Q: The target is the plasmid stabilization system protein ParE from Hyphomicrobiales: MRVVFTAAALDDLDRILDHIAENFPTVAEPFRTRLTAVLARIGEWPQSAQHVADDPGVRLAPLIRYPYNVFYRVTADAVEILHIHHVARE
The starting binder is a nanobody: QVQLQESGGGLVQAGGSLRLSCAASGRTSSIITMGWFRQAPGKEREFVATIDLLSGSTYYTDSVKGRFTISRDNAKNTVYLQMNSLKPDDTAVYYCAASPDFNQRSLRPSYVDYWGQGTQVTVSS

Predicted structure:
């Protein structure tokens, strides 16, 4: 299934990648590789992640090994990435 | 807003090589996928190759596998298409493409958000 970023999710990603590049530069490539794997899994298995409790239709996929969650919804033809947030910012 | 600029096209004999470049500028942190398409006269624009800018994974149309290589510059938002063993059938205008969408497979033209102006590649017999 097609994986589409919203403008908000692109802003989140830009901030996260800038933060990592500035503070943890050796993590930048492994982080991008892990994020790519999670996005590929979401596109392949869009219905496999748990729902967010108070927002039906929104699903949460954790980045194992990194403290971030990918929030997405499934539409007729695409998975829409809504946000990428640090687990402690909820 | 992203701007794409291709270079490196030209005339080459069959069996020869060319390297195309595409430089992206503007809000380039929002680009997730870049790639190349081509369009021969009287034909629809067809997919050639993509590269995933998060991990560097690549994907090619069957007719160019083993002859073409897409790559990226780690320090710049530039992608390259190395075209070896060129054939007259490779003659086309080559377009750089970019999308904020994640894709590790072929990219449909309707899903491309940003196009370059194109660069002509002509392969003579």
Where do they meet?

A: On a ParE strand, R2 to F5, and helical stretches spanning A7 to D14 and R32 to A40. Numbering runs sequentially along each chain, without an antibody scheme. All structures and binding outcomes here are computed, not measured.

Q: How should P100->R, in the binder's CDR3, rank against the starting design?

A: Far above it, by prediction. Proline only grazes target F5 and L10, whereas arginine packs against V4 and forms a backbone hydrogen bond with F5, plausibly using the amide hydrogen that proline lacks. Binder L54 also gains contacts with target L13, R32 and T36. This candidate becomes the parent, the design that substitutions build on.

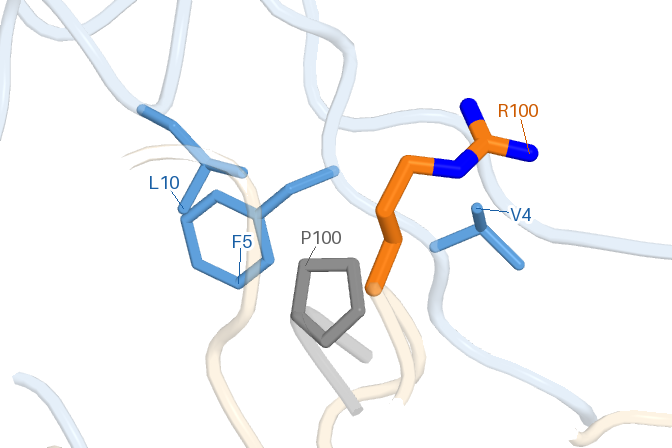
P100->R beside target V4, F5 and L10, with the old side chain gray, the new one orange and target residues blue. Here and below, any dashes link polar atoms that lie close in one sampled model; the text goes by what most predictions agree on, which may be fewer bonds.

Q: Should I expect F102->W, also in CDR3, to boost binding?

A: Yes, a boost is predicted. Tryptophan keeps phenylalanine's backbone bond to target V3 and its packing on V3, F5, T36 and L39, and adds A40. The larger ring probably fills this mostly nonpolar patch better. This is the new parent.

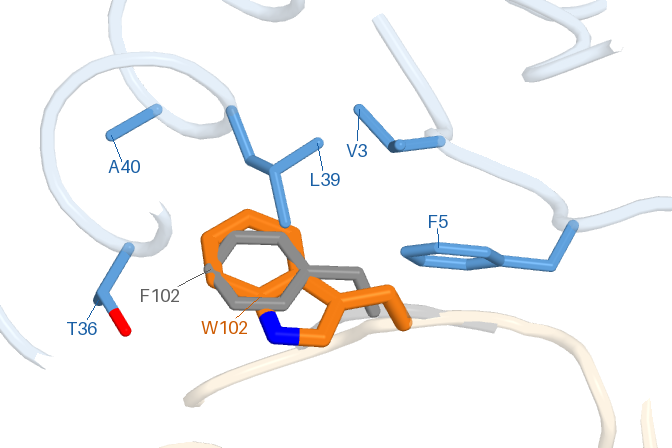
F102->W among target V3, F5, T36, L39 and A40.

Q: Is binding lost with D101->L in CDR3?

A: Yes, predicted binding declines sharply. Aspartate's salt bridge with target R2 gives way to mere packing, which likely leaves that charge without a polar partner. The parent stays.

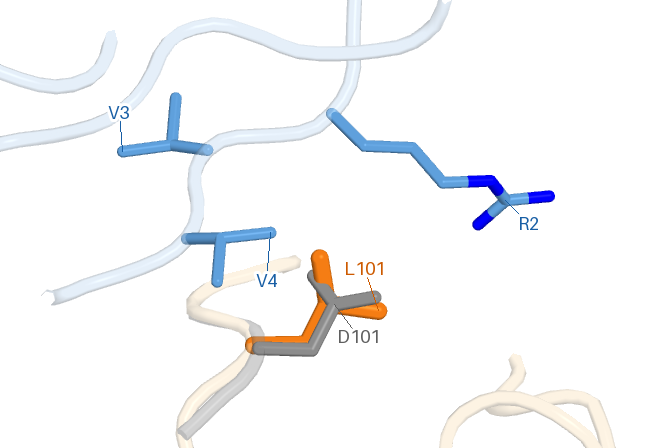
D101->L near target R2, V3 and V4.

Q: How should L53->S, in CDR2, rank?

A: Below the parent in the predictions, so it is dropped. Leucine only brushes target R32, while the serine variant makes a backbone hydrogen bond to it. Binder S29 loses its packing on target D14, but the contacts don't clearly explain the decline.

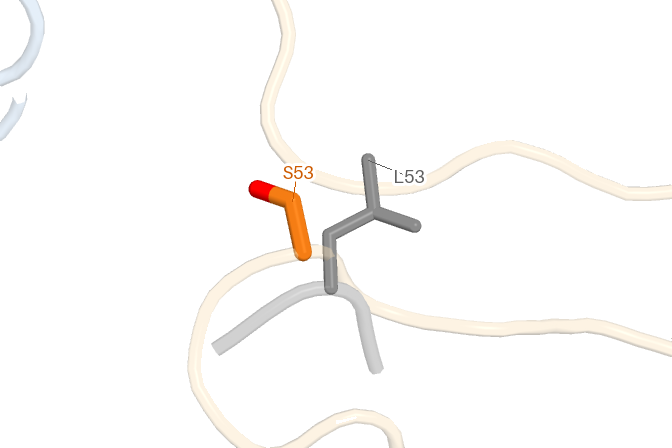
L53->S, with no target residue close enough to be drawn.

Q: Should I expect the reversal R100->P to boost binding?

A: No, expect a steep decline. Arginine bonds to target F5's backbone and packs on L10, while the proline candidate has no reliable modelled placement. That fits a need for a backbone donor here, and arginine stays.

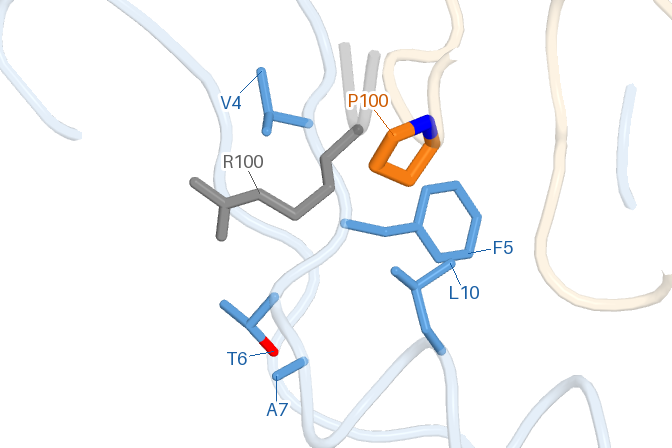
R100->P near target V4, F5, T6, A7 and L10.

Q: Is binding lost with S55->Y in CDR2?

A: Yes, a large loss is predicted. Serine sits against target T36, and with tyrosine the complex cannot be modelled confidently. The ring may be too bulky so near the helix. Serine is kept.

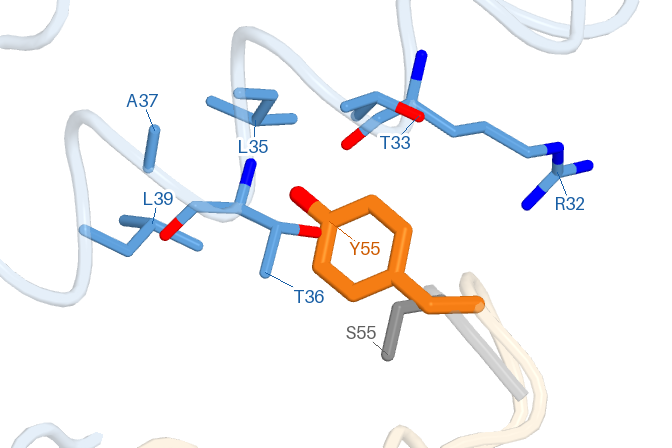
S55->Y laid onto the parent's pose, near target R32, L35, T36 and L39.

Q: Where should I31->S, in CDR1, rank?

A: Above the parent, by prediction. Both residues only skim target L10, so the benefit looks indirect. Binder S29 shifts from target D14 to L10 and D11, and binder L53 gains a backbone bond to target R32. Perhaps the loops settle differently. This candidate becomes the parent.

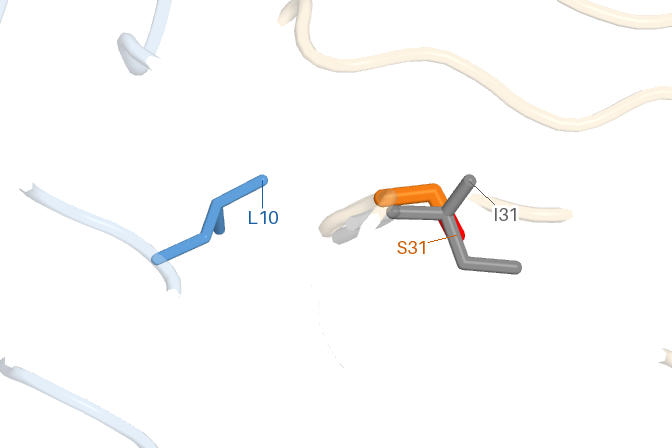
I31->S beside target L10.

Q: Should I expect L54->K, in CDR2, to boost binding?

A: No, expect a severe drop. Leucine packs on target L13, R32, L35 and T36, with a backbone bond to R32. Lysine yields no trustworthy pose, probably because it brings a positive charge into a largely greasy patch beside an arginine. Leucine stays.

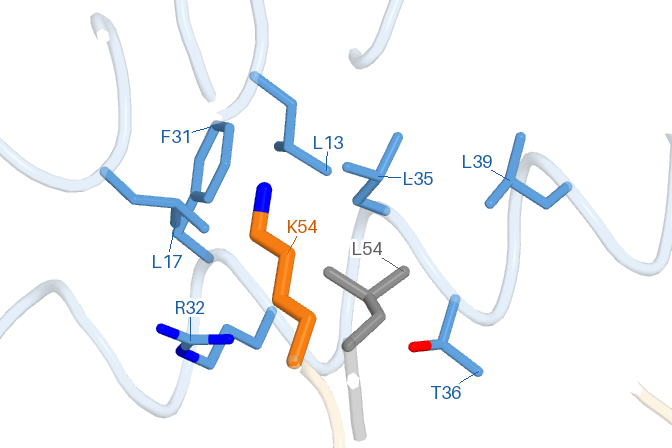
L54->K laid onto the parent's pose, near target L13, R32, L35 and T36.

Q: Is binding lost with R27->K in CDR1?

A: No, predicted binding is about preserved. Arginine forms a salt bridge with target D11, and lysine finds no consistent contact, so the bridge seems to add little. With no gain, the parent stays.

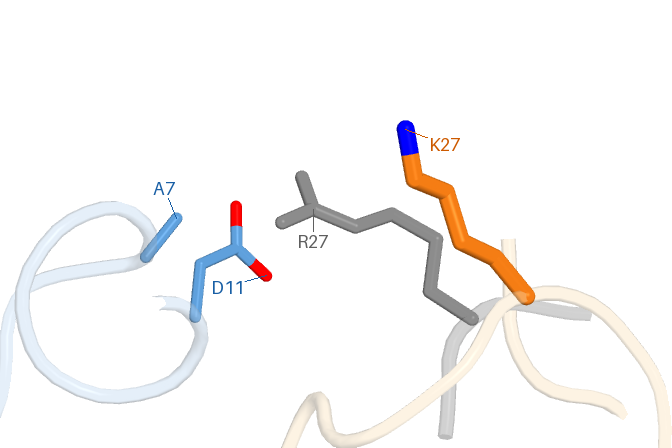
R27->K near target A7 and D11.

Q: How should W102->I rank?

A: Far below the parent in the predictions. Isoleucine keeps the backbone bond to target V3 and packs on F5 and L39, but gives up tryptophan's packing on V3, T36 and A40. Binder L54 and R100 each lose a hydrogen bond too. Being hydrophobic is apparently not enough without a broad ring, and tryptophan remains.

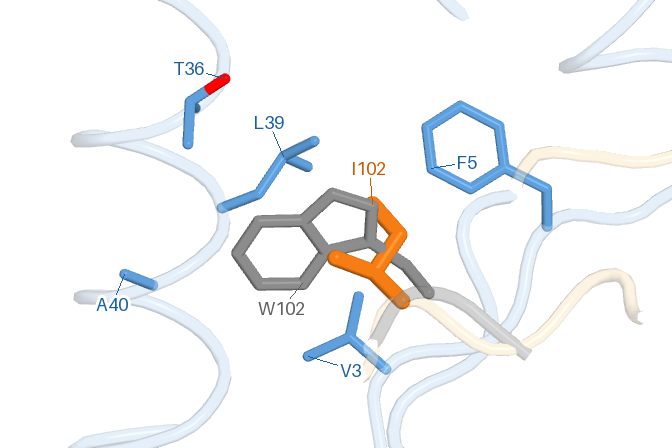
W102->I among target V3, F5, T36, L39 and A40.

Q: Should I expect I32->A, in CDR1, to boost binding?

A: No, expect a decline. Isoleucine packs on target F5 and L10, while alanine reaches only F5, presumably leaving a gap. The parent is unchanged.

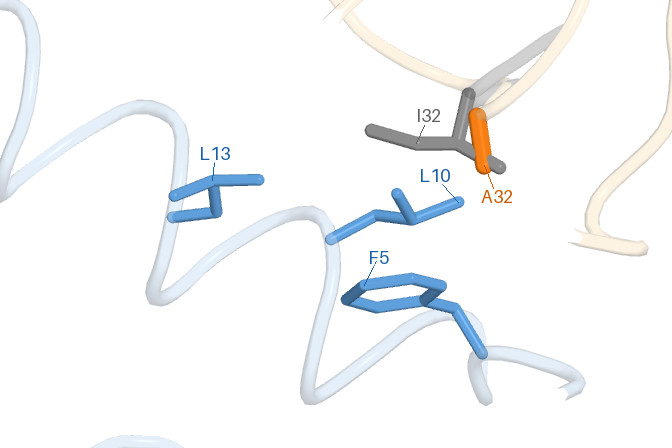
I32->A near target F5, L10 and L13.

Q: Is binding lost with L54->I?

A: No, it is predicted to hold about steady. Isoleucine loses leucine's contact with target T36 but keeps L13, R32, L35 and the backbone bond. Either nonpolar shape seems to fit, and leucine is retained.

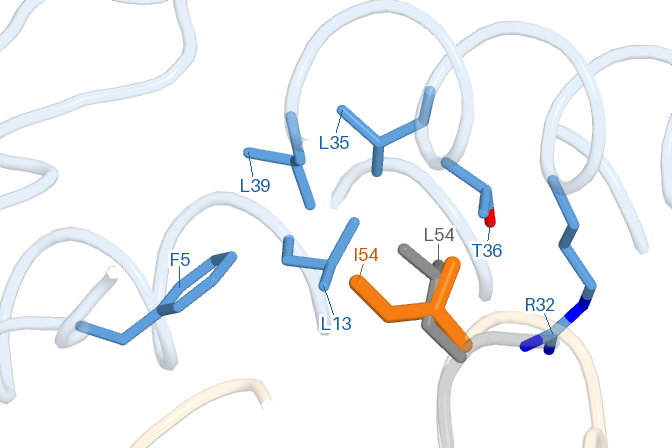
L54->I near target L13, R32, L35 and T36.

Q: How should R100->F rank?

A: Below the parent, by prediction. Phenylalanine keeps the backbone pairing with target F5 and the packing on L10, but cannot make the extra hydrogen bond from arginine's side chain to F5's backbone. Proline offers neither bond, which may explain its larger penalty. Arginine stays.

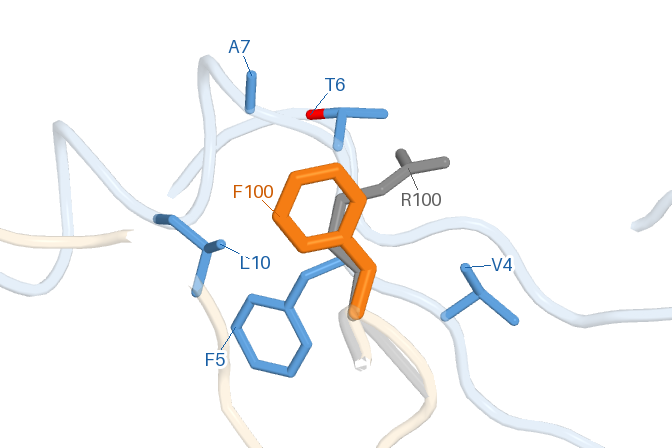
R100->F near target V4, F5, T6, A7 and L10.

Q: Should I expect S31->Y to boost binding?

A: No, expect little change. Tyrosine, like serine, hardly meets target L10, although binder L53 loses its bond to R32 and binder R100 its packing on L10. Size alone therefore seems not to explain serine's advantage over isoleucine. Serine is kept.

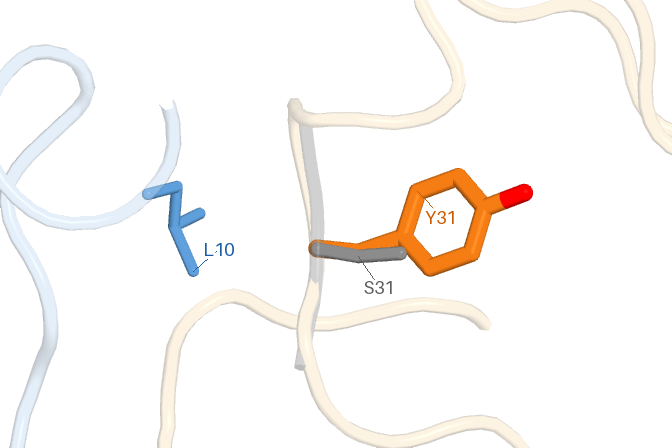
S31->Y beside target L10.

Q: Is binding lost with D101->S?

A: No, it is roughly preserved in the predictions. A hydrogen bond to target R2 replaces the salt bridge. Given leucine's result, this suggests that a polar partner matters more than a negative charge. Aspartate remains in the parent.

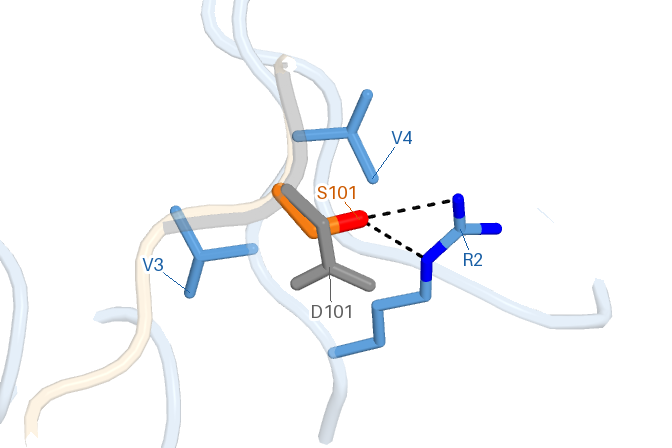
D101->S near target R2, V3 and V4.

Q: Where should S29->G, in CDR1, rank?

A: About level with the parent, by prediction. Serine's packing on target L10 and D11 is exchanged for a backbone hydrogen bond to D14, which may compensate. The substitution is not carried forward.

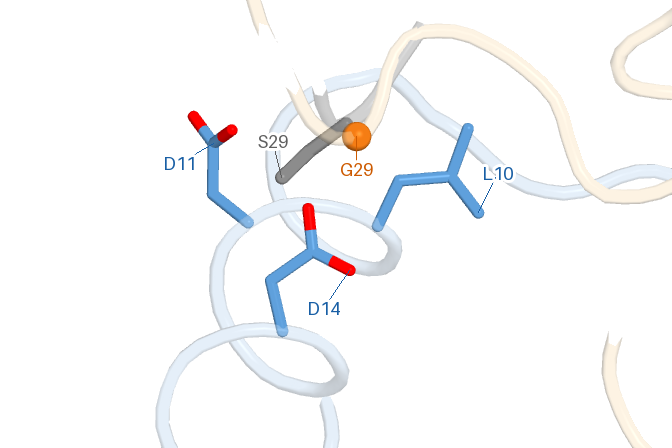
S29->G near target L10, D11 and D14.

Q: Should I expect I32->L to boost binding?

A: No, expect a large decline. Leucine loses isoleucine's packing on target F5 and only grazes L10. Nearby, binder T28 and S30 gain contacts while S29 loses its own. The two side chains are the same size, so the position of the branch probably matters. The parent stays.

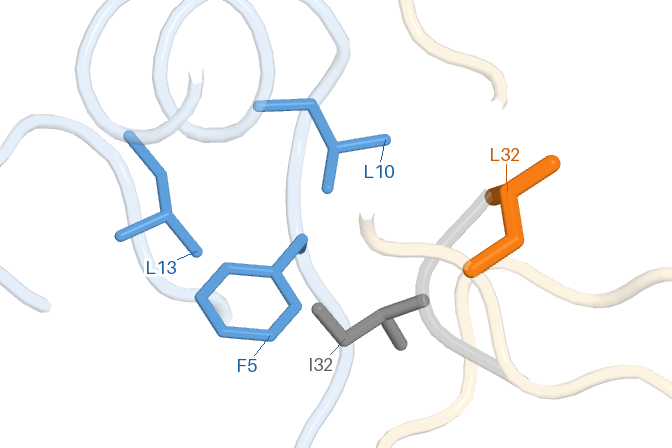
I32->L near target F5, L10 and L13.

Q: Which design comes out best overall?

A: The one carrying P100->R, F102->W and I31->S, which has a confidently modelled interface and is predicted to bind far better than the start: QVQLQESGGGLVQAGGSLRLSCAASGRTSSSITMGWFRQAPGKEREFVATIDLLSGSTYYTDSVKGRFTISRDNAKNTVYLQMNSLKPDDTAVYYCAASRDWNQRSLRPSYVDYWGQGTQVTVSS

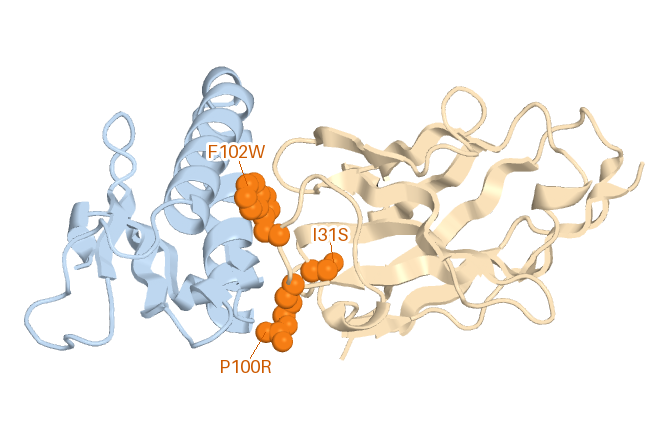
The final complex, with the target pale blue, the binder pale orange and the side chains that differ from the start as orange spheres.

Q: What does this target want from a binder?

A: The predictions favor a CDR3 that pairs with ParE's strand through backbone bonds at V3 and F5. At binder position 100 they prefer arginine, which bonds through both backbone and side chain. Position 101 needs a polar partner for target R2, such as aspartate or serine. Position 102 calls for a large aromatic, with tryptophan best, spanning target V3, F5, T36, L39 and A40.

In the other loops they favor isoleucine at binder 32 against target F5 and L10, and leucine or isoleucine at 54 against L13, R32 and L35. Leucine at 53 and a small serine at 55 are worth keeping. Serine or tyrosine suits 31, while 27 and 29 tolerate the substitutions tried.

They disfavor proline at 100, leucine at 101, isoleucine at 102, lysine at 54, tyrosine at 55 and leucine at 32 most strongly. Phenylalanine at 100, alanine at 32 and serine at 53 carry smaller predicted costs.